# A nanobody on a DUF3892 domain: reading an interface one mutation at a time

## The starting design and how it sits

Our target is a DUF3892 domain-containing protein from Acetobacteraceae, and our binder is a nanobody, a single antibody domain that usually reaches its target through three loops, CDR1, CDR2 and CDR3. Every structure and every outcome here is computed by a structure prediction model; no assay has measured any of it. Residues are numbered sequentially along each chain, not by an antibody scheme.

Target sequence: MSEKWAKYIIVAVRYNSSDKHIHSVKRCEDLGDKLGDSEVRTKNAIVNAIENKNLTYATAYQDESGEWVEGAKVSVVVVNGKKYLRTDSNKKEEDNLGNLPEF

Starting design: QVQLQESGGGLVQSGGSLRLSCAASRNIRSFRVMGWYRQAPGNQRELVASIKSFDDTNYVDSVKGRFTISRDIAENTVYLQMNSLNPEDTAVYYCKGVTLGADGETDYWGKGTQVTVSS

A model of the two together, with the target as the first chain:
């Protein structure tokens, strides 16, 4: 059985006008021996999946040879009553999933 | 091209300790899983310990509590700390890494390092 980084892998991001607020992401199911097809999901859908459905998310990117490289686990951070997606423990009032490609 | 190179093997008395190292020529975050396998003469190569994303580890029952697998991302190195060694641990120890590309998984193996535990 092939190992997985998480249930779902975020591979691309689309920002709102400020580039600090995520509108949507492309995610793939981690199937172990491959990643599934990408699907677009809103920020709120990801927040709901993490908080209410107990689903795990991580980021990944491809290197120059096309091999996938582990990114970081994604969590929901609450700052001043607003929810953000982050891959670090920084409690800034912004989303941050690292340097993912934009779509 | 991925290369894995083991070191740290040798001769040790029963009850002693050794630390094996596996240096990777590539960022070890690109491996879905890395692990240590061993092969004694006349036996099949068997899993000893593995480490996957976010430092999640797994061990074969015969080494639990005695062996510890770990990794150092900055050094691109996976370690196997072997304590309370006994003669049954005598084997060639191999490092394995698995990557994921567009065409699926690829396995990489090191050349192995001999561990000999004398009574």
């Amino acid at each position: 059985m092939s190992e997985k980084w998480a249930k779902y892998i975020i591979v691309a991001v689309r920002y709102n006008s400020s580039d600090k607020h995520i509108h949507s992401v492309k995610r793939c199911e981690d199937l172990g021996d491959k990643l599934g097809d990408s699907e677009v999901r809103t920020k709120n859908a990801i927040v709901n999946a993490i908080e209410n459905k107990n689903l795990t998310y991580a980021t990944a990117y491809q290197d120059e040879s096309g091999e996938w490289v582990e990114g970081a686990k994604v969590s929901v951070v609450v700052v001043n009553g607003k929810k953000y997606l982050r891959t670090d423990s920084n409690k800034k009032e912004e989303d941050n999933l690292g340097n993912l490609p934009e779509f | 091209q991925v290369q894995l190179q083991e070191s740290g093997g040798g001769l040790v008395q029963s009850g002693g300790s050794l630390r094996l190292s596996c240096a990777a020529s590539r960022n070890i975050r690109s491996f879905r899983v890395m692990g240590w396998y061993r092969q004694a003469p006349g036996n099949q190569r068997e899993l000893v310990a593995s480490i996957k994303s976010f430092d999640d580890t797994n061990y074969v029952d015969s080494v639990k509590g005695r062996f510890t697998i770990s990794r150092d991302i900055a050094e691109n190195t996976v370690y196997l700390q072997m304590n309370s060694l006994n003669p049954e641990d005598t084997a060639v120890y191999y490092c394995k890494g698995v990557t994921l590309g567009a065409d699926g998984e690829t396995d990489y193996w090191g050349k192995g390092t001999q561990v000999t535990v004398s009574s």

The binder sits against the target's strand residues from Ala58 to Ala72 and against two loop regions, one around Glu3 and Trp5, the other from Asp30 to Leu35. In CDR1, Arg26 forms a salt bridge with target Glu67, Arg29 hydrogen-bonds to the backbone of Glu70 and Gly71, and Arg32 pairs with Asp30 while packing on Trp5. In CDR2, Lys52 pairs with Glu3, Ser53 meets Trp5, and Phe54 lies on Ala72 and Lys73. In CDR3, Leu100 packs among Asp33, Lys34, Leu35 and Trp68, while Glu105 hydrogen-bonds to Ser2. From the framework, Arg71 pairs with Glu70.

In each trial, mutations are made on the best design so far, which we call the template. Try to answer each question before reading on.

## Three loops against the strands and the Trp5 loop

Q: Trial 1 changes all three loops at once: Arg29Leu in CDR1, Lys52Ala in CDR2 and Ala102Asp in CDR3. What happens?

A: The combination is predicted to be beneficial, and it becomes the new template. Leu29 gives up the arginine side chain's hydrogen bonds to the target backbone, but packs on Glu70 and keeps its own backbone hydrogen bond there. Ala52 loses the salt bridge with Glu3 yet still packs on it. Asp102 gains a hydrogen bond to Gln62, a sensible polar pairing. Nearby, Phe54 now reaches Ala58 and its backbone hydrogen-bonds to Glu70, while Ser53 trades its hydrogen bond to Trp5 for one to the backbone of Lys4. Which mutation matters most, we cannot tell.

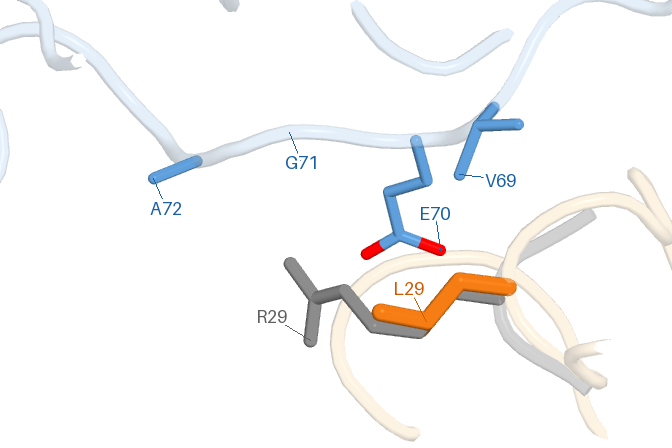
Close-up of Arg29Leu, with the old side chain in gray, the new one in orange and target residues Val69, Glu70, Gly71 and Ala72 in blue. The close-ups each come from a single predicted structure, whose polar contacts are dashed; the discussion ignores those that don't recur across predictions.

Q: Trial 2 makes one mutation in CDR1, Ser30Asp. How does the template take it?

A: Badly: Ser30Asp is predicted to be strongly deleterious, so the template stays. Ser30 only grazes Trp68 and Val69, and with Asp30 in its place the binder has no confidently predicted placement at all. A likely reason is charge, since the new acid arrives close to the target's own acidic Asp63.

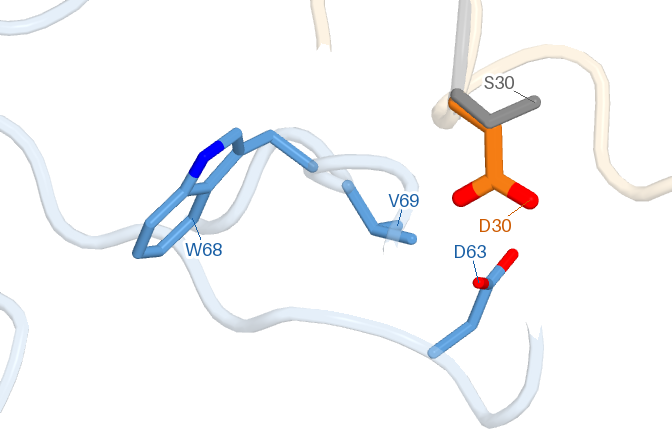
Close-up of Ser30Asp, laid onto the earlier design's pose, with target residues Asp63, Trp68 and Val69.

Q: Trial 3 combines Val33Leu in CDR1 with Leu100Arg and Glu105Asn in CDR3. What should we expect?

A: A large loss. The trio is predicted to be strongly harmful and is not carried forward. In the template, Val33 packs on Glu3, Leu100 packs on Asp33, Lys34, Leu35 and Trp68, and Glu105 hydrogen-bonds to Ser2; none of this survives in a confident prediction. Putting a charged arginine where a greasy leucine meets Leu35 and Trp68 is a plausible cause, though the trial does not separate the three.

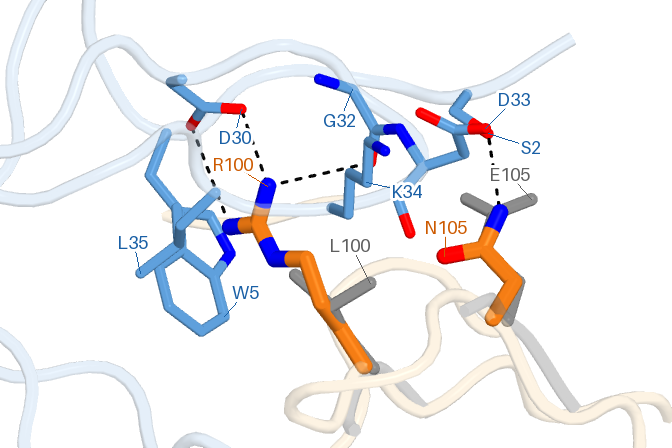
Close-up of Leu100Arg and Glu105Asn, with target residues Ser2, Trp5, Asp30, Gly32, Asp33, Lys34 and Leu35.

## CDR1 between the acidic loop and the strands

Q: Trial 4 pairs Arg32Glu in CDR1 with Asp102Ala in CDR3, the second restoring the starting residue. Does the interface hold?

A: It does not; the pair is predicted to be strongly deleterious, and the template is kept. Arg32 is a busy residue, with a salt bridge to Asp30, packing on Trp5, and side-chain hydrogen bonds to the backbone of Glu3 and Gly32. Glu32 reverses the charge and would face Asp30 with a like charge, which probably hurts. Asp102Ala also removes the hydrogen bond to Gln62, so the blame may be shared.

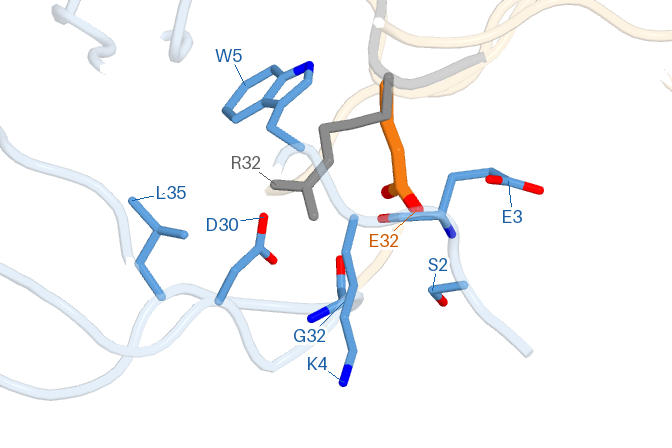
Close-up of Arg32Glu, laid onto the earlier design's pose, with target residues Ser2, Glu3, Lys4, Trp5, Asp30, Gly32 and Leu35.

Q: Trial 5 turns to the start of CDR1 with Asn27Leu, a polar side chain exchanged for a greasy one of similar size. Is it tolerated?

A: No, Asn27Leu is predicted to be strongly harmful, and we return to the template. Asn27 has only light contact with Tyr61 and Val69, and the variant yields no trustworthy pose. The contacts do not explain so large a loss: leucine beside these two residues looks harmless on paper.

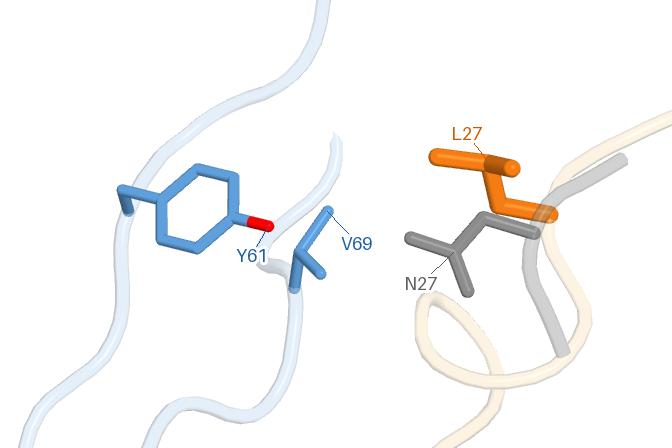
Close-up of Asn27Leu, with target residues Tyr61 and Val69.

## The CDR2 tip at Trp5

Q: Trial 6 trims the tip of CDR2 with Ser53Gly. What does removing this small side chain do?

A: It is predicted to be strongly beneficial, and the variant becomes the template. On its own account, position 53 loses: Ser53 hydrogen-bonds to the backbone of Lys4 and packs on Trp5, whereas Gly53 makes only slight contact with Trp5 and Glu70. The gain appears next door, where Phe54 now packs on Trp5 and Gly71 as well. Perhaps the smaller residue leaves room for the aromatic ring to settle against Trp5. As this mutation is made alone, the predicted improvement belongs to it.

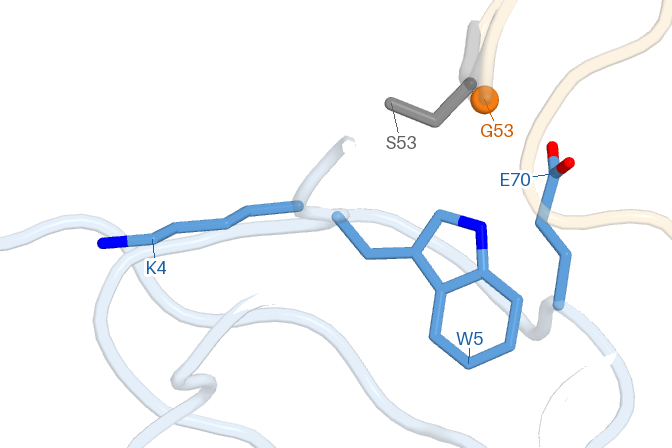
Close-up of Ser53Gly, with target residues Lys4, Trp5 and Glu70.

## CDR1 and CDR3 on either side of Trp68

Q: Trial 7 puts arginine back with Leu29Arg and adds Ser30Ala, both in CDR1, along with Glu105Leu in CDR3. Where does that leave us?

A: About where we were. The set is predicted to be neutral, and the template is unchanged. Arg29 keeps both the packing on Glu70 and the backbone hydrogen bond, and Ala30 grazes Trp68 and Val69 just as serine does. Leu105 loses the hydrogen bond to Ser2 but still packs on Asp33. The largely preserved contacts fit the flat result, although opposing effects could be hidden in it.

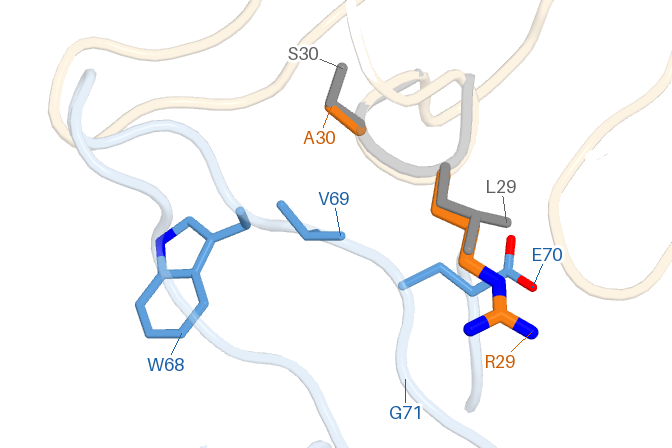
Close-up of Leu29Arg and Ser30Ala, with target residues Trp68, Val69, Glu70 and Gly71.

Q: Trial 8 places an acid in CDR3 with Gly101Asp. Can the loop accept it?

A: Apparently not: this mutation is predicted to be strongly deleterious, and the template stands. Gly101 lightly touches Gly66, Glu67 and Trp68, and the variant loses its confident placement. Like charges are the likely trouble, with Asp101 brought up against Glu67.

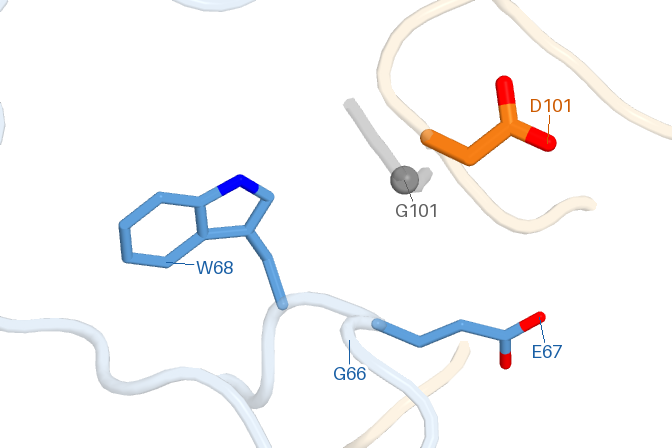
Close-up of Gly101Asp, laid onto the earlier design's pose, with target residues Gly66, Glu67 and Trp68.

Q: Trial 9 tests Ser30Ala in CDR1 by itself. Does losing the hydroxyl matter?

A: Hardly; Ser30Ala is predicted to be harmless, without being an improvement, so the template remains. Ala30 keeps the light contact with Trp68 and Val69 and now brushes Asp63, while Arg26 picks up a salt bridge with Asp63. A small, uncharged residue seems to be enough here.

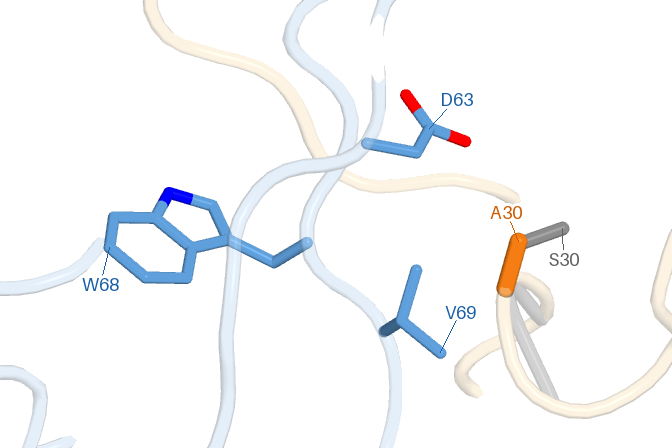
Close-up of Ser30Ala, with target residues Asp63, Trp68 and Val69.

Q: Trial 10 combines Leu29Trp in CDR1 with Leu100Ile and Glu105Gln in CDR3. Does the interface welcome these changes?

A: The trio is predicted to be deleterious, by a plain margin, and is set aside. Yet the pose survives. Trp29 keeps leucine's contacts with Glu70, Ile100 loses Lys34 but gains Trp5, and Gln105 swaps the hydrogen bond to Ser2 for a backbone one with Asp33. These contacts do not explain the loss, and no single mutation can be blamed.

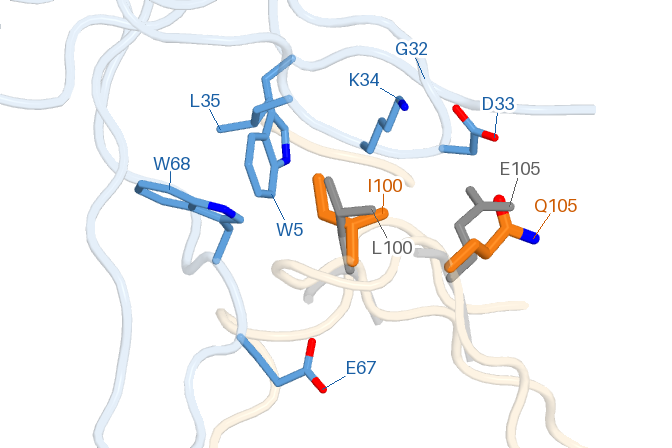
Close-up of Leu100Ile and Glu105Gln, with target residues Trp5, Gly32, Asp33, Lys34, Leu35, Glu67 and Trp68.

Q: Trial 11 makes two CDR3 mutations, Gly101Thr and Glu105Leu. What do they do together?

A: Together they are predicted to be helpful, and the pair goes into the template. Thr101 packs on Gly66 and Glu67, where glycine has only light contact, and Asp102 gains a hydrogen bond to Trp68. The costs are Thr99's hydrogen bond to Glu67 and Glu105's to Ser2, though Leu105 still packs on Asp33. The extra uncharged surface of Thr101 may be what helps, but the pair is not separated.

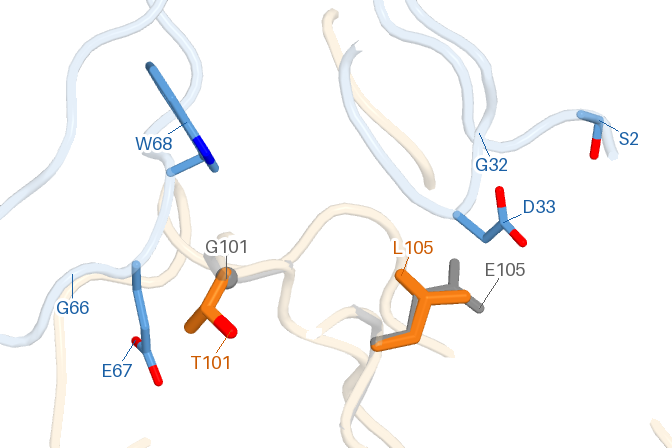
Close-up of Gly101Thr and Glu105Leu, with target residues Ser2, Gly32, Asp33, Gly66, Glu67 and Trp68.

Q: Trial 12 joins Ser30Asp in CDR1 to Leu100Arg and Tyr108Trp in CDR3. Can the improved template carry them?

A: It cannot. The combination is predicted to be strongly harmful, the confident pose disappears, and the template stays. Ser30 lies near Asp63 and Glu67, so an acid there again invites repulsion, as it may when tried alone. Leu100Arg also gives up a greasy contact with Leu35 and Trp68. Tyr108 only skims Glu67, and its own share is unknown.

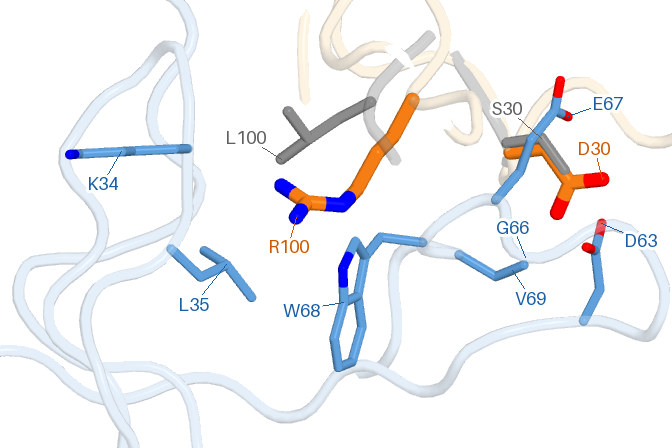
Close-up of Leu100Arg and Ser30Asp, laid onto the earlier design's pose, with target residues Lys34, Leu35, Asp63, Gly66, Glu67, Trp68 and Val69.

## The edges of CDR1, CDR2 and CDR3

Q: Trial 13 repeats Ser30Ala, now on the newer template. Has the answer changed?

A: The mutation is still predicted to be neutral, and the template is kept. Serine and alanine alike lightly touch Asp63, Glu67, Trp68 and Val69, consistent with a spot that asks only for something small and uncharged.

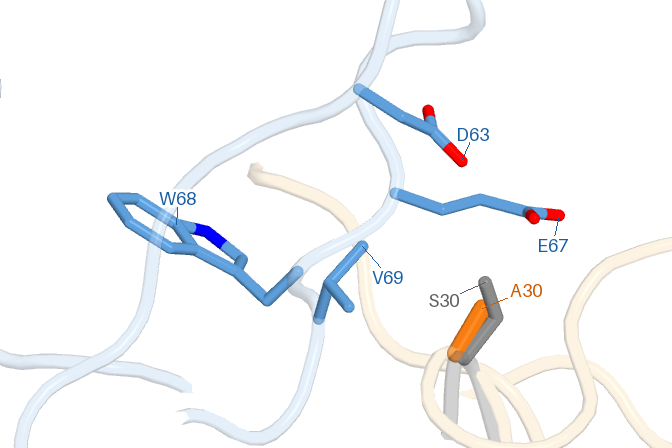
Close-up of Ser30Ala, with target residues Asp63, Glu67, Trp68 and Val69.

Q: Trial 14 swaps an acid for a small polar residue in CDR3, Asp103Ser. Does the target notice?

A: Seemingly not, as Asp103Ser is predicted to be harmless and the template does not change. Neither Asp103 nor Ser103 has a lasting contact with the target, which fits the absence of any effect.

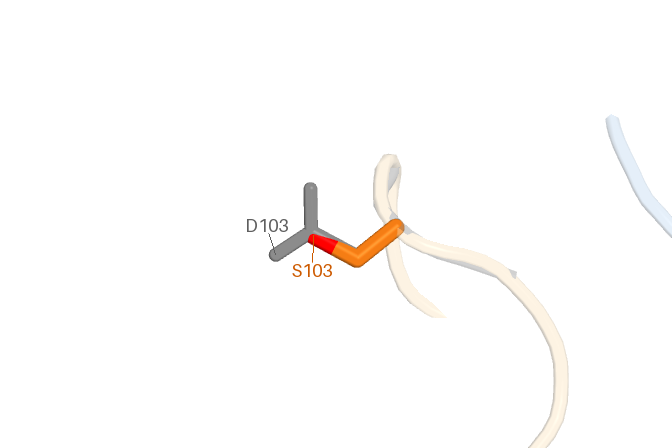
Close-up of Asp103Ser, where no target residue is close enough to be drawn.

Q: Trial 15 resizes two greasy CDR3 residues, Leu100Val and Leu105Tyr. Is the fit forgiving?

A: The pair is predicted to be strongly deleterious, so the template holds. Val100 keeps the backbone hydrogen bond with Trp68 but loses leucine's packing on Asp33, Lys34, Leu35 and Trp68. Tyr105 still packs on Asp33, and framework Leu47 picks up target Met1. Valine's shorter side chain probably fills the site less well, though Tyr105 may contribute to the loss.

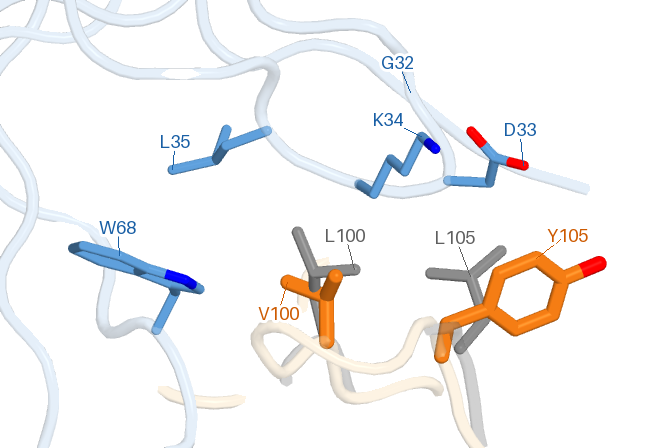
Close-up of Leu100Val and Leu105Tyr, with target residues Gly32, Asp33, Lys34, Leu35 and Trp68.

Q: Trial 16 couples Ser30Ala in CDR1 with Asn58Asp in CDR2. Do they shift the balance?

A: They are predicted to be neutral as a pair, and the template is retained. Ala30 repeats serine's light contacts, and position 58 has no steady contact with the target before or after. Arg26 gains a hydrogen bond to Ser65, with no visible benefit.

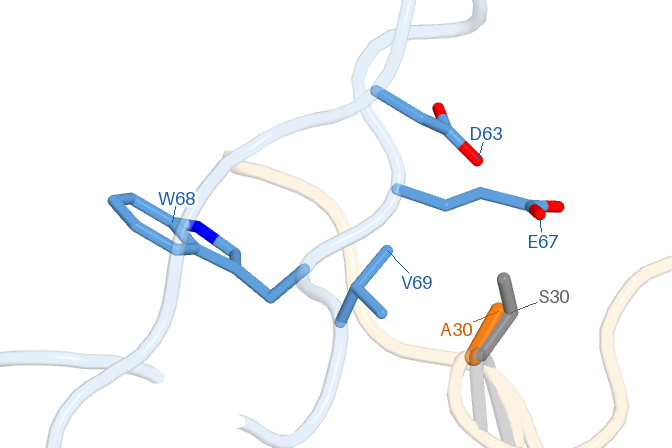
Close-up of Ser30Ala, with target residues Asp63, Glu67, Trp68 and Val69.

## The finished design

The best design overall is the template set in trial 11. It carries Arg29Leu, Lys52Ala, Ser53Gly, Gly101Thr, Ala102Asp and Glu105Leu, and is predicted to be strongly beneficial relative to the start, with a confident interface.

Final design: QVQLQESGGGLVQSGGSLRLSCAASRNILSFRVMGWYRQAPGNQRELVASIAGFDDTNYVDSVKGRFTISRDIAENTVYLQMNSLNPEDTAVYYCKGVTLTDDGLTDYWGKGTQVTVSS

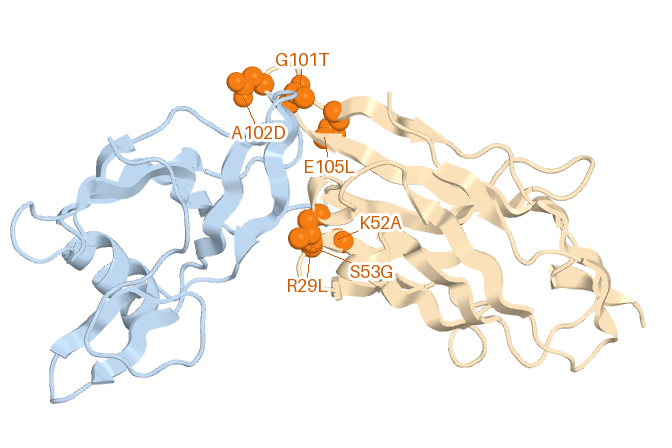
The whole final complex, with the target in pale blue, the binder in pale orange, and the side chains that differ from the start as orange spheres.

## What this target wants from a binder

The predictions favor a greasy residue at position 100, set among Asp33, Lys34, Leu35 and Trp68. Leucine is the best found; arginine, valine and isoleucine all appear in losing combinations, though never alone. They also favor glycine at position 53, the clearest single gain, beside an aromatic Phe54 that spreads over Trp5 and the strand residues near Glu70.

The target's acids suit basic partners: Arg26 with Glu67, Arg32 with Asp30, Arg71 with Glu70. Only Arg32 is tested, and its reversal to glutamate fails alongside a second mutation. Added acids near Asp63 and Glu67 are best avoided, since aspartate fails alone at both 30 and 101. Position 30 accepts serine or alanine; position 101 seems to suit threonine, seen only with Glu105Leu. Acid is not barred everywhere, as Asp102 hydrogen-bonds to Gln62 and Trp68, but its own value is never isolated.

Elsewhere the advice is looser. Leucine serves at 105 and 29, and arginine at 29 is tolerated in a neutral combination. Asn27 is best left alone, for reasons the contacts do not show. Positions 58 and 103, away from the target, offer little to gain.